# Antibody Fv design against a bacterial DUF4397 domain-containing protein

The target is a DUF4397 domain-containing protein from bacteria, with this sequence: MPTSLPIDSQGNAIPALRPRPDHAFEVTIDSTSTRTATAFAADTQVISLYATADAKIALGDSTVTATTGDHFIPAGQYLYFAIGNKMRTRASHLAVIATSDGGTLHISELD

The starting Fv, with its heavy chain (HC) and light chain (LC) each numbered sequentially: VH: EVQLQQSGAELVKPGASVKLSCTASGFKYPPTLAHWVKQRPEQGLEWIGRIFTETGNTKYDPKFQGKATITADTSSNAAYLQLSSLTSEDTAVYFCARIEGIDDYWGQGTLVTVSS VL: DIVLTQSPASLAVSLGQRATISCRASESVTLSNTILMHWYQQKPGQPPKLLIYRNDQLQSGIPTRFSGSGSRTDFTLTINPVEADDVATYYCQQSKGLTWAFGGGTKLEIK

All structures and binding outcomes here are computed predictions, and none comes from an assay.

## Around the target's T28–S33 stretch

Step 1 combines HC Y29H in CDR-H1 with HC I102V in CDR-H3. The tyrosine rests on target G69 and the isoleucine on target S33. The variant is predicted to bind about as well as the starting design, which remains the working design. Histidine still covers G69, while the shorter valine only grazes target T32, S33 and T65. Neither contact seems very sensitive to these modest reductions in size.

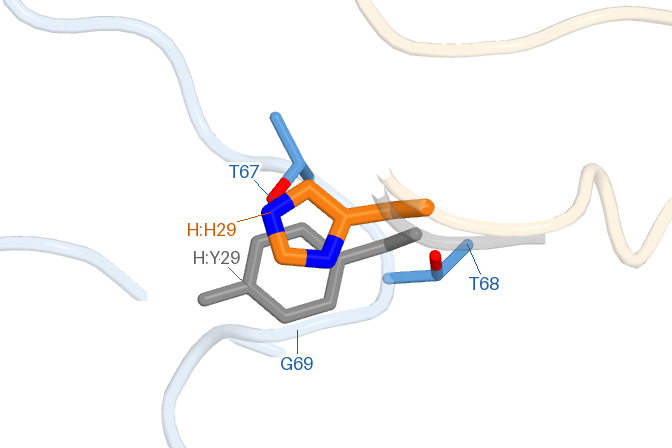
HC Y29H beside target T67, T68 and G69, with the old side chain gray, the new one orange and target residues blue. The close-ups each come from a single predicted structure, whose polar contacts are dashed; the discussion ignores those that don't recur across predictions.

Step 2 makes HC T55N in CDR-H2 and HC G101A in CDR-H3. The threonine brushes target T99, and the glycine forms a backbone-to-backbone hydrogen bond with target S33. For predicted binding the pair is beneficial, and both substitutions enter the working design. HC N55 bonds to the T99 backbone and HC N57 settles against target S100, although CDR-H3 gives up packing on target T67 and S33. Alanine keeps the backbone bond and may stiffen the loop. Either substitution could account for the gain.

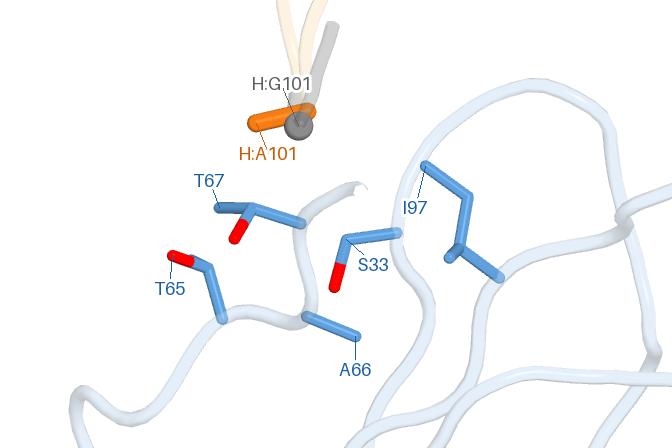
HC G101A with target S33, T65, A66, T67 and I97.

Step 3 pairs HC I102L with LC L98F. The isoleucine now only skims target T32, S33 and T65, while the CDR-L3 leucine lies against target D30, S31, D101 and G102. In the model, this variant binds far less tightly than the working design and is dropped. HC L102 packs on S33 and T65, and LC F98 extends to target A98. However, HC F52 loses A98, HC R50 its bond to the target S100 backbone, and HC E54 its salt bridge with target K56. The added ring may be crowding CDR-H2.

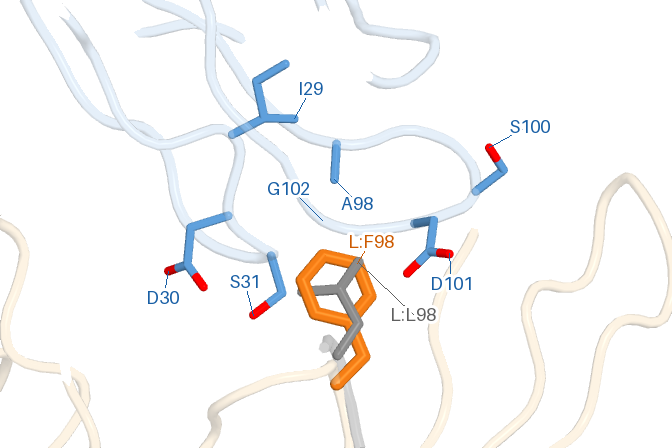
LC L98F among target D30, S31, A98, D101 and G102.

Step 4 changes CDR-L1 with LC L31N and LC L36D. LC L31 packs on target T28 and G103 and bonds to T28 through its backbone; LC L36 lightly touches target D30. Modelled in complex, the variant is seemingly no different as a binder, so the working design stands. LC N31 keeps only the T28 packing, and LC D36 puts a negative charge near D30. New contacts from LC N33, which packs on target V27 and bonds to T28, may offset these drawbacks.

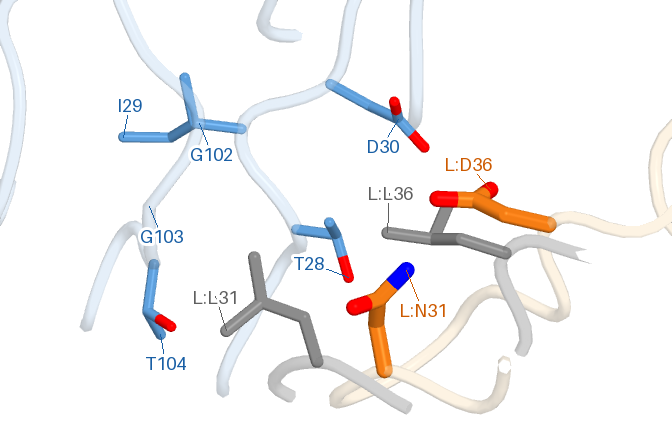
LC L31N and LC L36D near target T28, D30, G103 and T104.

## CDR-H1 and CDR-H3

Step 5 is HC P30D, at a proline in marginal contact with target T68. Predicted affinity stays level, and the proline is retained. The aspartate bonds to T68 through its backbone, as proline did in the starting design, so its side chain probably adds little.

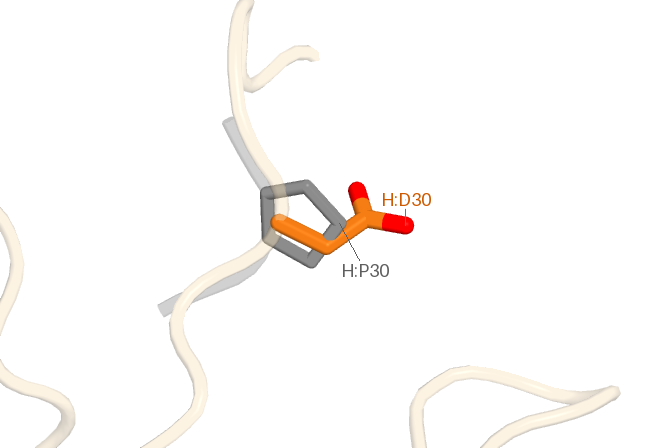
HC P30D, with no target residue close enough to be drawn.

Step 6 brings in HC I99H and LC Q57E. The CDR-H3 isoleucine barely reaches target S31 and T32, and the CDR-L2 glutamine has no steady contact. The variant is a stronger predicted binder and becomes the working design, with both substitutions. HC H99 packs on S31 and T32 and hydrogen-bonds to S31. HC E100 regains target T67, while HC R50 and N57 lose contacts with target S100. A polar ring plausibly suits this hydroxyl-rich loop better than isoleucine, but LC E57, though still away from the target, cannot be ruled out as a contributor.

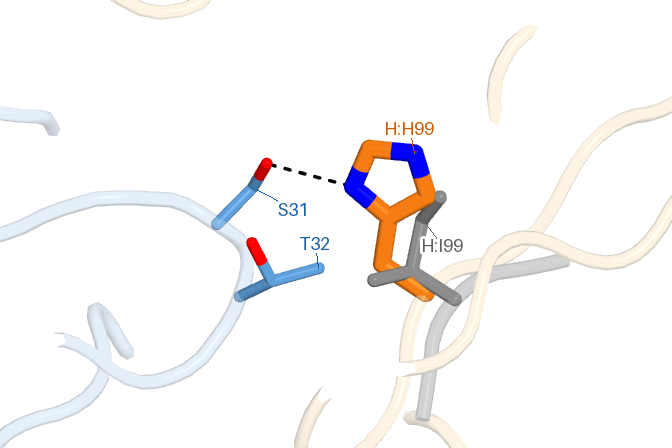
HC I99H against target S31 and T32.

Step 7 tries HC P31Y, where the proline has no stable contact with the target. The substitution is detrimental to computed binding and is not kept. HC Y31 makes a backbone bond to target T68, and HC R50 and N57 recover their S100 contacts, but HC P30 and T32 lose their hold on T68 and HC H99 its bond to target S31. The proline probably helps by shaping CDR-H1.

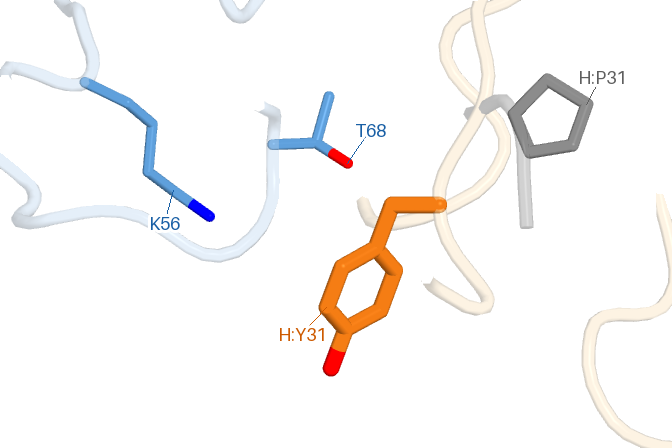
HC P31Y near target K56 and T68, with the old binder laid onto the new pose.

## Around the target's A98–G102 stretch

Step 8 combines HC F52S with LC R54N. The phenylalanine spans target A98 through D101. The CDR-L2 arginine forms a salt bridge with target D30 and bonds to the T32 side chain and the T32 and S33 backbone. The variant is expected to bind far less tightly and is set aside. HC S52 bonds to the target T99 backbone but packs only on S100, LC N54 makes no steady contact, and HC H99 loses S31 and T32. Small polar residues apparently cannot replace the ring's surface and the arginine's reach, though the cost cannot be divided between them.

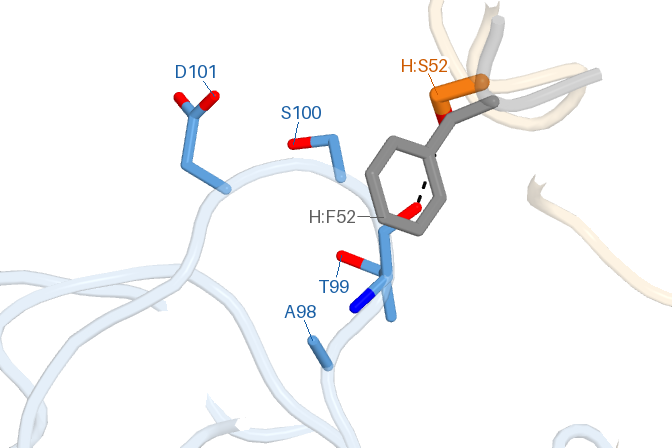
HC F52S facing target A98, T99, S100 and D101.

Step 9 is HC N55D, at the asparagine bonded to the target T99 backbone. The modelled variant is seemingly a stronger binder, and the aspartate joins the working design. It now packs on and hydrogen-bonds to target S100, while LC S32 loses a backbone bond to target T28. A short carboxylate is a good acceptor for a serine hydroxyl, which likely explains the improvement.

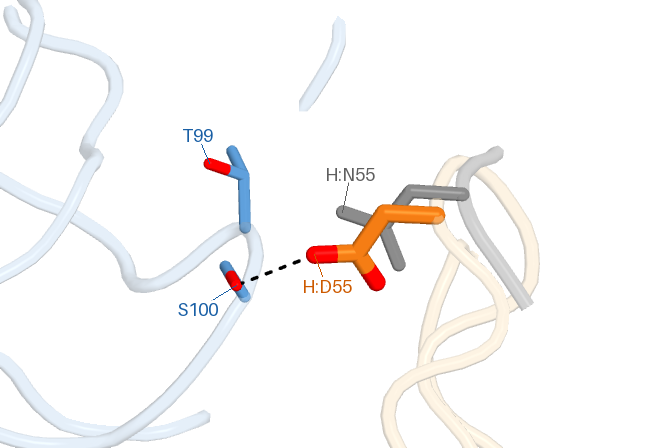
HC N55D beside target T99 and S100.

Step 10 makes HC P30T and HC T32N. Both old residues engage target T68, the proline by a backbone bond and the threonine by packing. Predicted affinity falls sharply, and neither is adopted. HC T30 hardly reaches T68, and HC N32 bonds to the target T99 backbone instead. HC D55 loses target S100 and HC F52 loses target D101, suggesting that the altered CDR-H1 also unsettles CDR-H2.

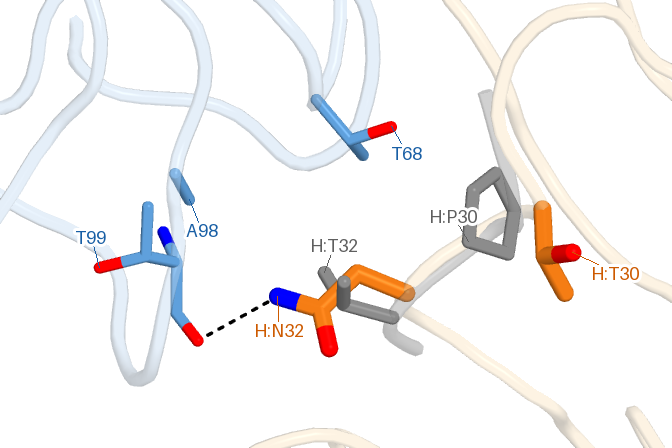
HC T32N and HC P30T with target T68, A98 and T99.

Step 11 is LC L98Y, replacing the leucine packed between target S31, D101 and G102. The variant is a far weaker predicted binder, and leucine stays. No reliable pose emerges, so new contacts cannot be described. Together with the phenylalanine in step 3, this suggests that the space between these target loops is too tight for an aromatic ring.

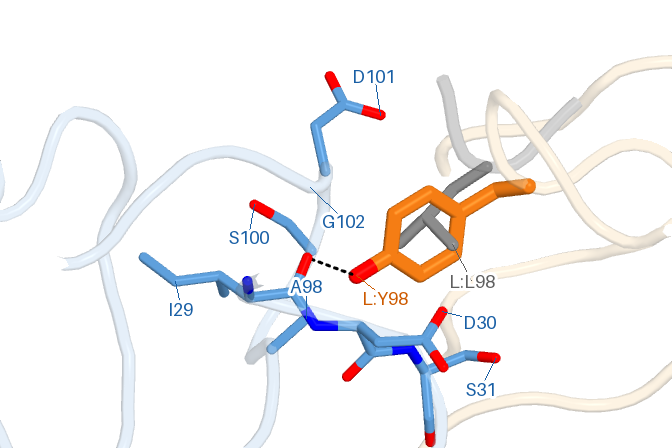
LC L98Y with target D30, S31, A98, D101 and G102.

Step 12 pairs HC N57S with LC T34I. The asparagine bonds to the target S100 backbone, and the threonine packs on and bonds to target T28. For modelled binding the pair is strongly detrimental and is discarded. HC S57 has no steady contact, and the HC D55 contacts with S100 and HC F52 packing on target D101 disappear. LC I34 packs on target T28, D30 and T34 but has no hydroxyl for bonding. Extra packing seems a poor trade for hydrogen bonds on this polar surface, although either substitution could dominate.

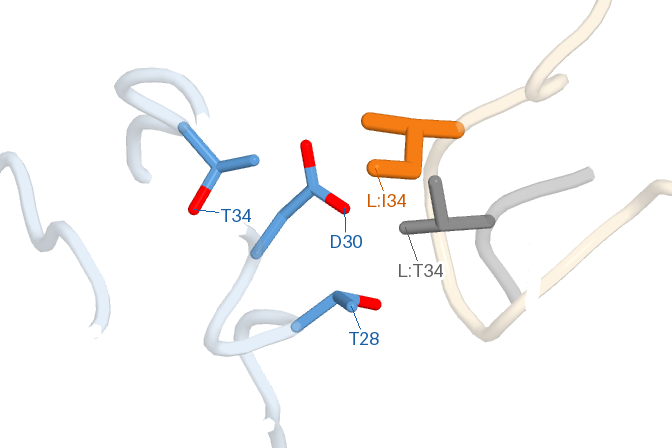
LC T34I against target T28, D30 and T34.

Step 13 makes HC R50I and HC F52L. The arginine forms a salt bridge with target D101, next to the phenylalanine lying across A98 to D101. The variant is computed to bind much less tightly and is not carried forward. HC I50 has no steady contact, HC L52 packs only on target S100, and HC D55 and N57 lose their bonds to that serine. Losing both a charge partner and a broad ring probably loosens the whole CDR-H2 grip.

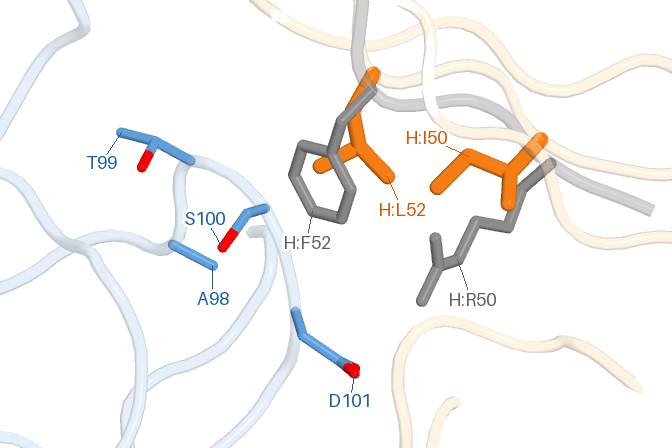
HC F52L and HC R50I facing target A98, T99, S100 and D101.

## The target's T67–G69 and D30–S33 loops

Step 14 is HC E100Q. The glutamate packs on target T67 and T68 and bonds to both the side chain and backbone of T68. In the modelled complex the variant is seemingly a weaker binder, so glutamate remains. Glutamine keeps the bonds but loses the packing, and HC D55 no longer packs on target S100. Since the two side chains are similar in size, the charged one may simply be the stronger acceptor.

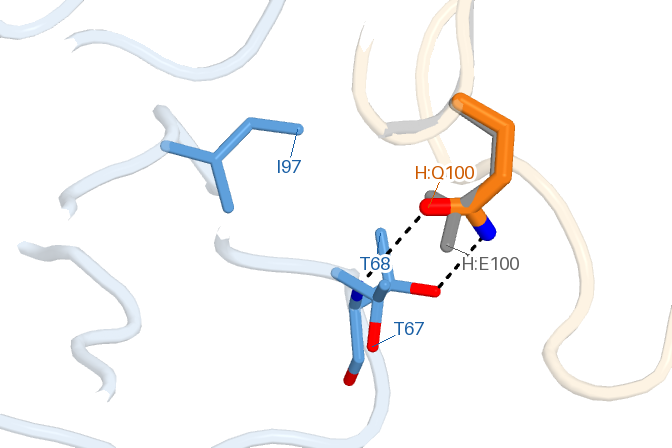
HC E100Q with target T67, T68 and I97.

Step 15 combines HC Y29F with HC D55E. The tyrosine packs on target T67 and G69, and the aspartate packs on and bonds to target S100. Predicted affinity drops steeply, leaving the working design unchanged. HC F29 retains only G69. HC E55 still touches S100 without bonding to it, and HC N57 loses its bond there too. Glutamate may be too long for that geometry, although the missing tyrosine hydroxyl could also matter.

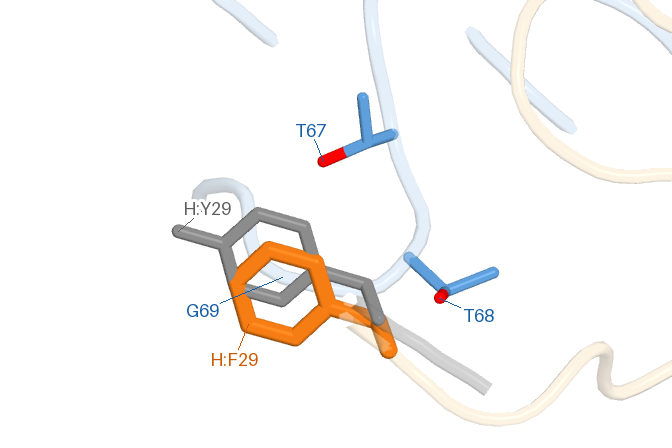
HC Y29F beside target T67, T68 and G69.

Step 16 tests LC R54H alone, at the arginine that pairs with target D30 and bonds to T32 and S33. The variant is a weaker predicted binder and is not kept. Histidine hydrogen-bonds to D30 and packs on T32, and neighbouring binder residues add packing there. The salt bridge and backbone bonds are gone, however, as are the HC D55 contacts with target S100. A shorter, mostly neutral side chain seems only a partial substitute.

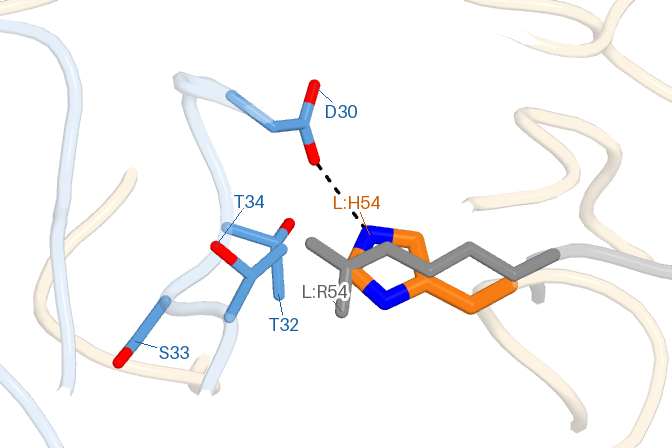
LC R54H near target D30, T32, S33 and T34.

Step 17 pairs HC D103E with LC R54L. The CDR-H3 aspartate just grazes target T32, while the arginine holds target D30, T32 and S33. The pair is highly detrimental to predicted binding and is dropped. HC E103 has no steady contact, LC L54 merely packs on T32, and HC H99 loses its bond to target S31. As with asparagine and histidine at LC 54, the missing salt bridge and backbone bonds are a likely cause, though HC D103E may share responsibility.

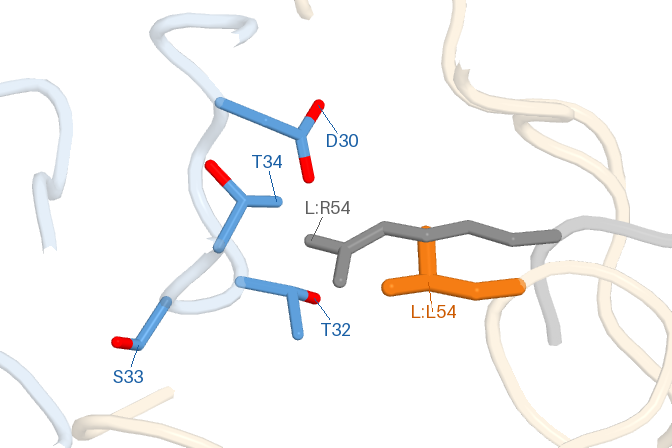
LC R54L near target D30, T32, S33 and T34.

## The whole interface

The best design overall comes from step 9 and carries HC T55D (by way of asparagine), HC I99H, HC G101A and LC Q57E. It has a confidently modelled interface and is predicted to bind far better than the starting design.

Its sequence is: VH: EVQLQQSGAELVKPGASVKLSCTASGFKYPPTLAHWVKQRPEQGLEWIGRIFTEDGNTKYDPKFQGKATITADTSSNAAYLQLSSLTSEDTAVYFCARHEAIDDYWGQGTLVTVSS VL: DIVLTQSPASLAVSLGQRATISCRASESVTLSNTILMHWYQQKPGQPPKLLIYRNDELQSGIPTRFSGSGSRTDFTLTINPVEADDVATYYCQQSKGLTWAFGGGTKLEIK

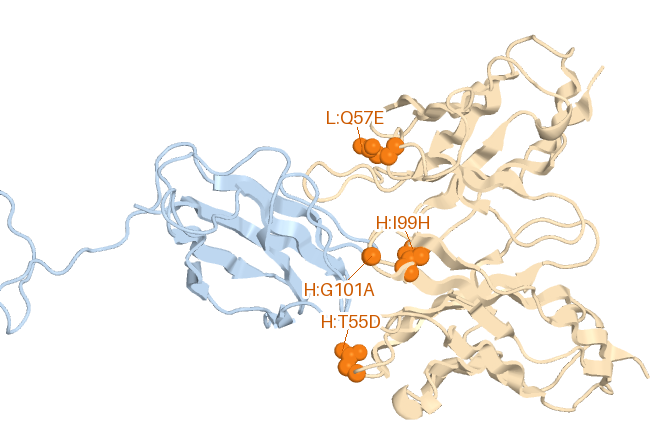
The final complex, with the target pale blue, the binder pale orange and side chains that differ from the start as orange spheres.

The predictions favor polar side chains of the right length on this serine- and threonine-rich surface. Single substitutions give the clearest support to aspartate at HC 55 for target S100, glutamate at HC 100 for target T68, arginine at LC 54 for target D30 to S33, leucine at LC 98, and proline at HC 31.

Paired substitutions add less certain preferences. Target A98 to D101 appears to want a broad ring at HC 52, a positive charge at HC 50 and an amide at HC 57. Histidine at HC 99 suits target S31 and T32, alanine at HC 101 preserves the backbone bond to target S33, and threonines at HC 32 and LC 34 suit target T68 and T28. HC K59 and E54 form salt bridges with target D101 and K56 but are untested.

The models argue against aromatic rings at LC 98, removing the charge at LC 54 or HC 100, and probably lengthening the acid at HC 55. They also disfavor added packing that comes at the cost of hydrogen bonds, especially those to target S100, which many of the weaker predicted binders lose.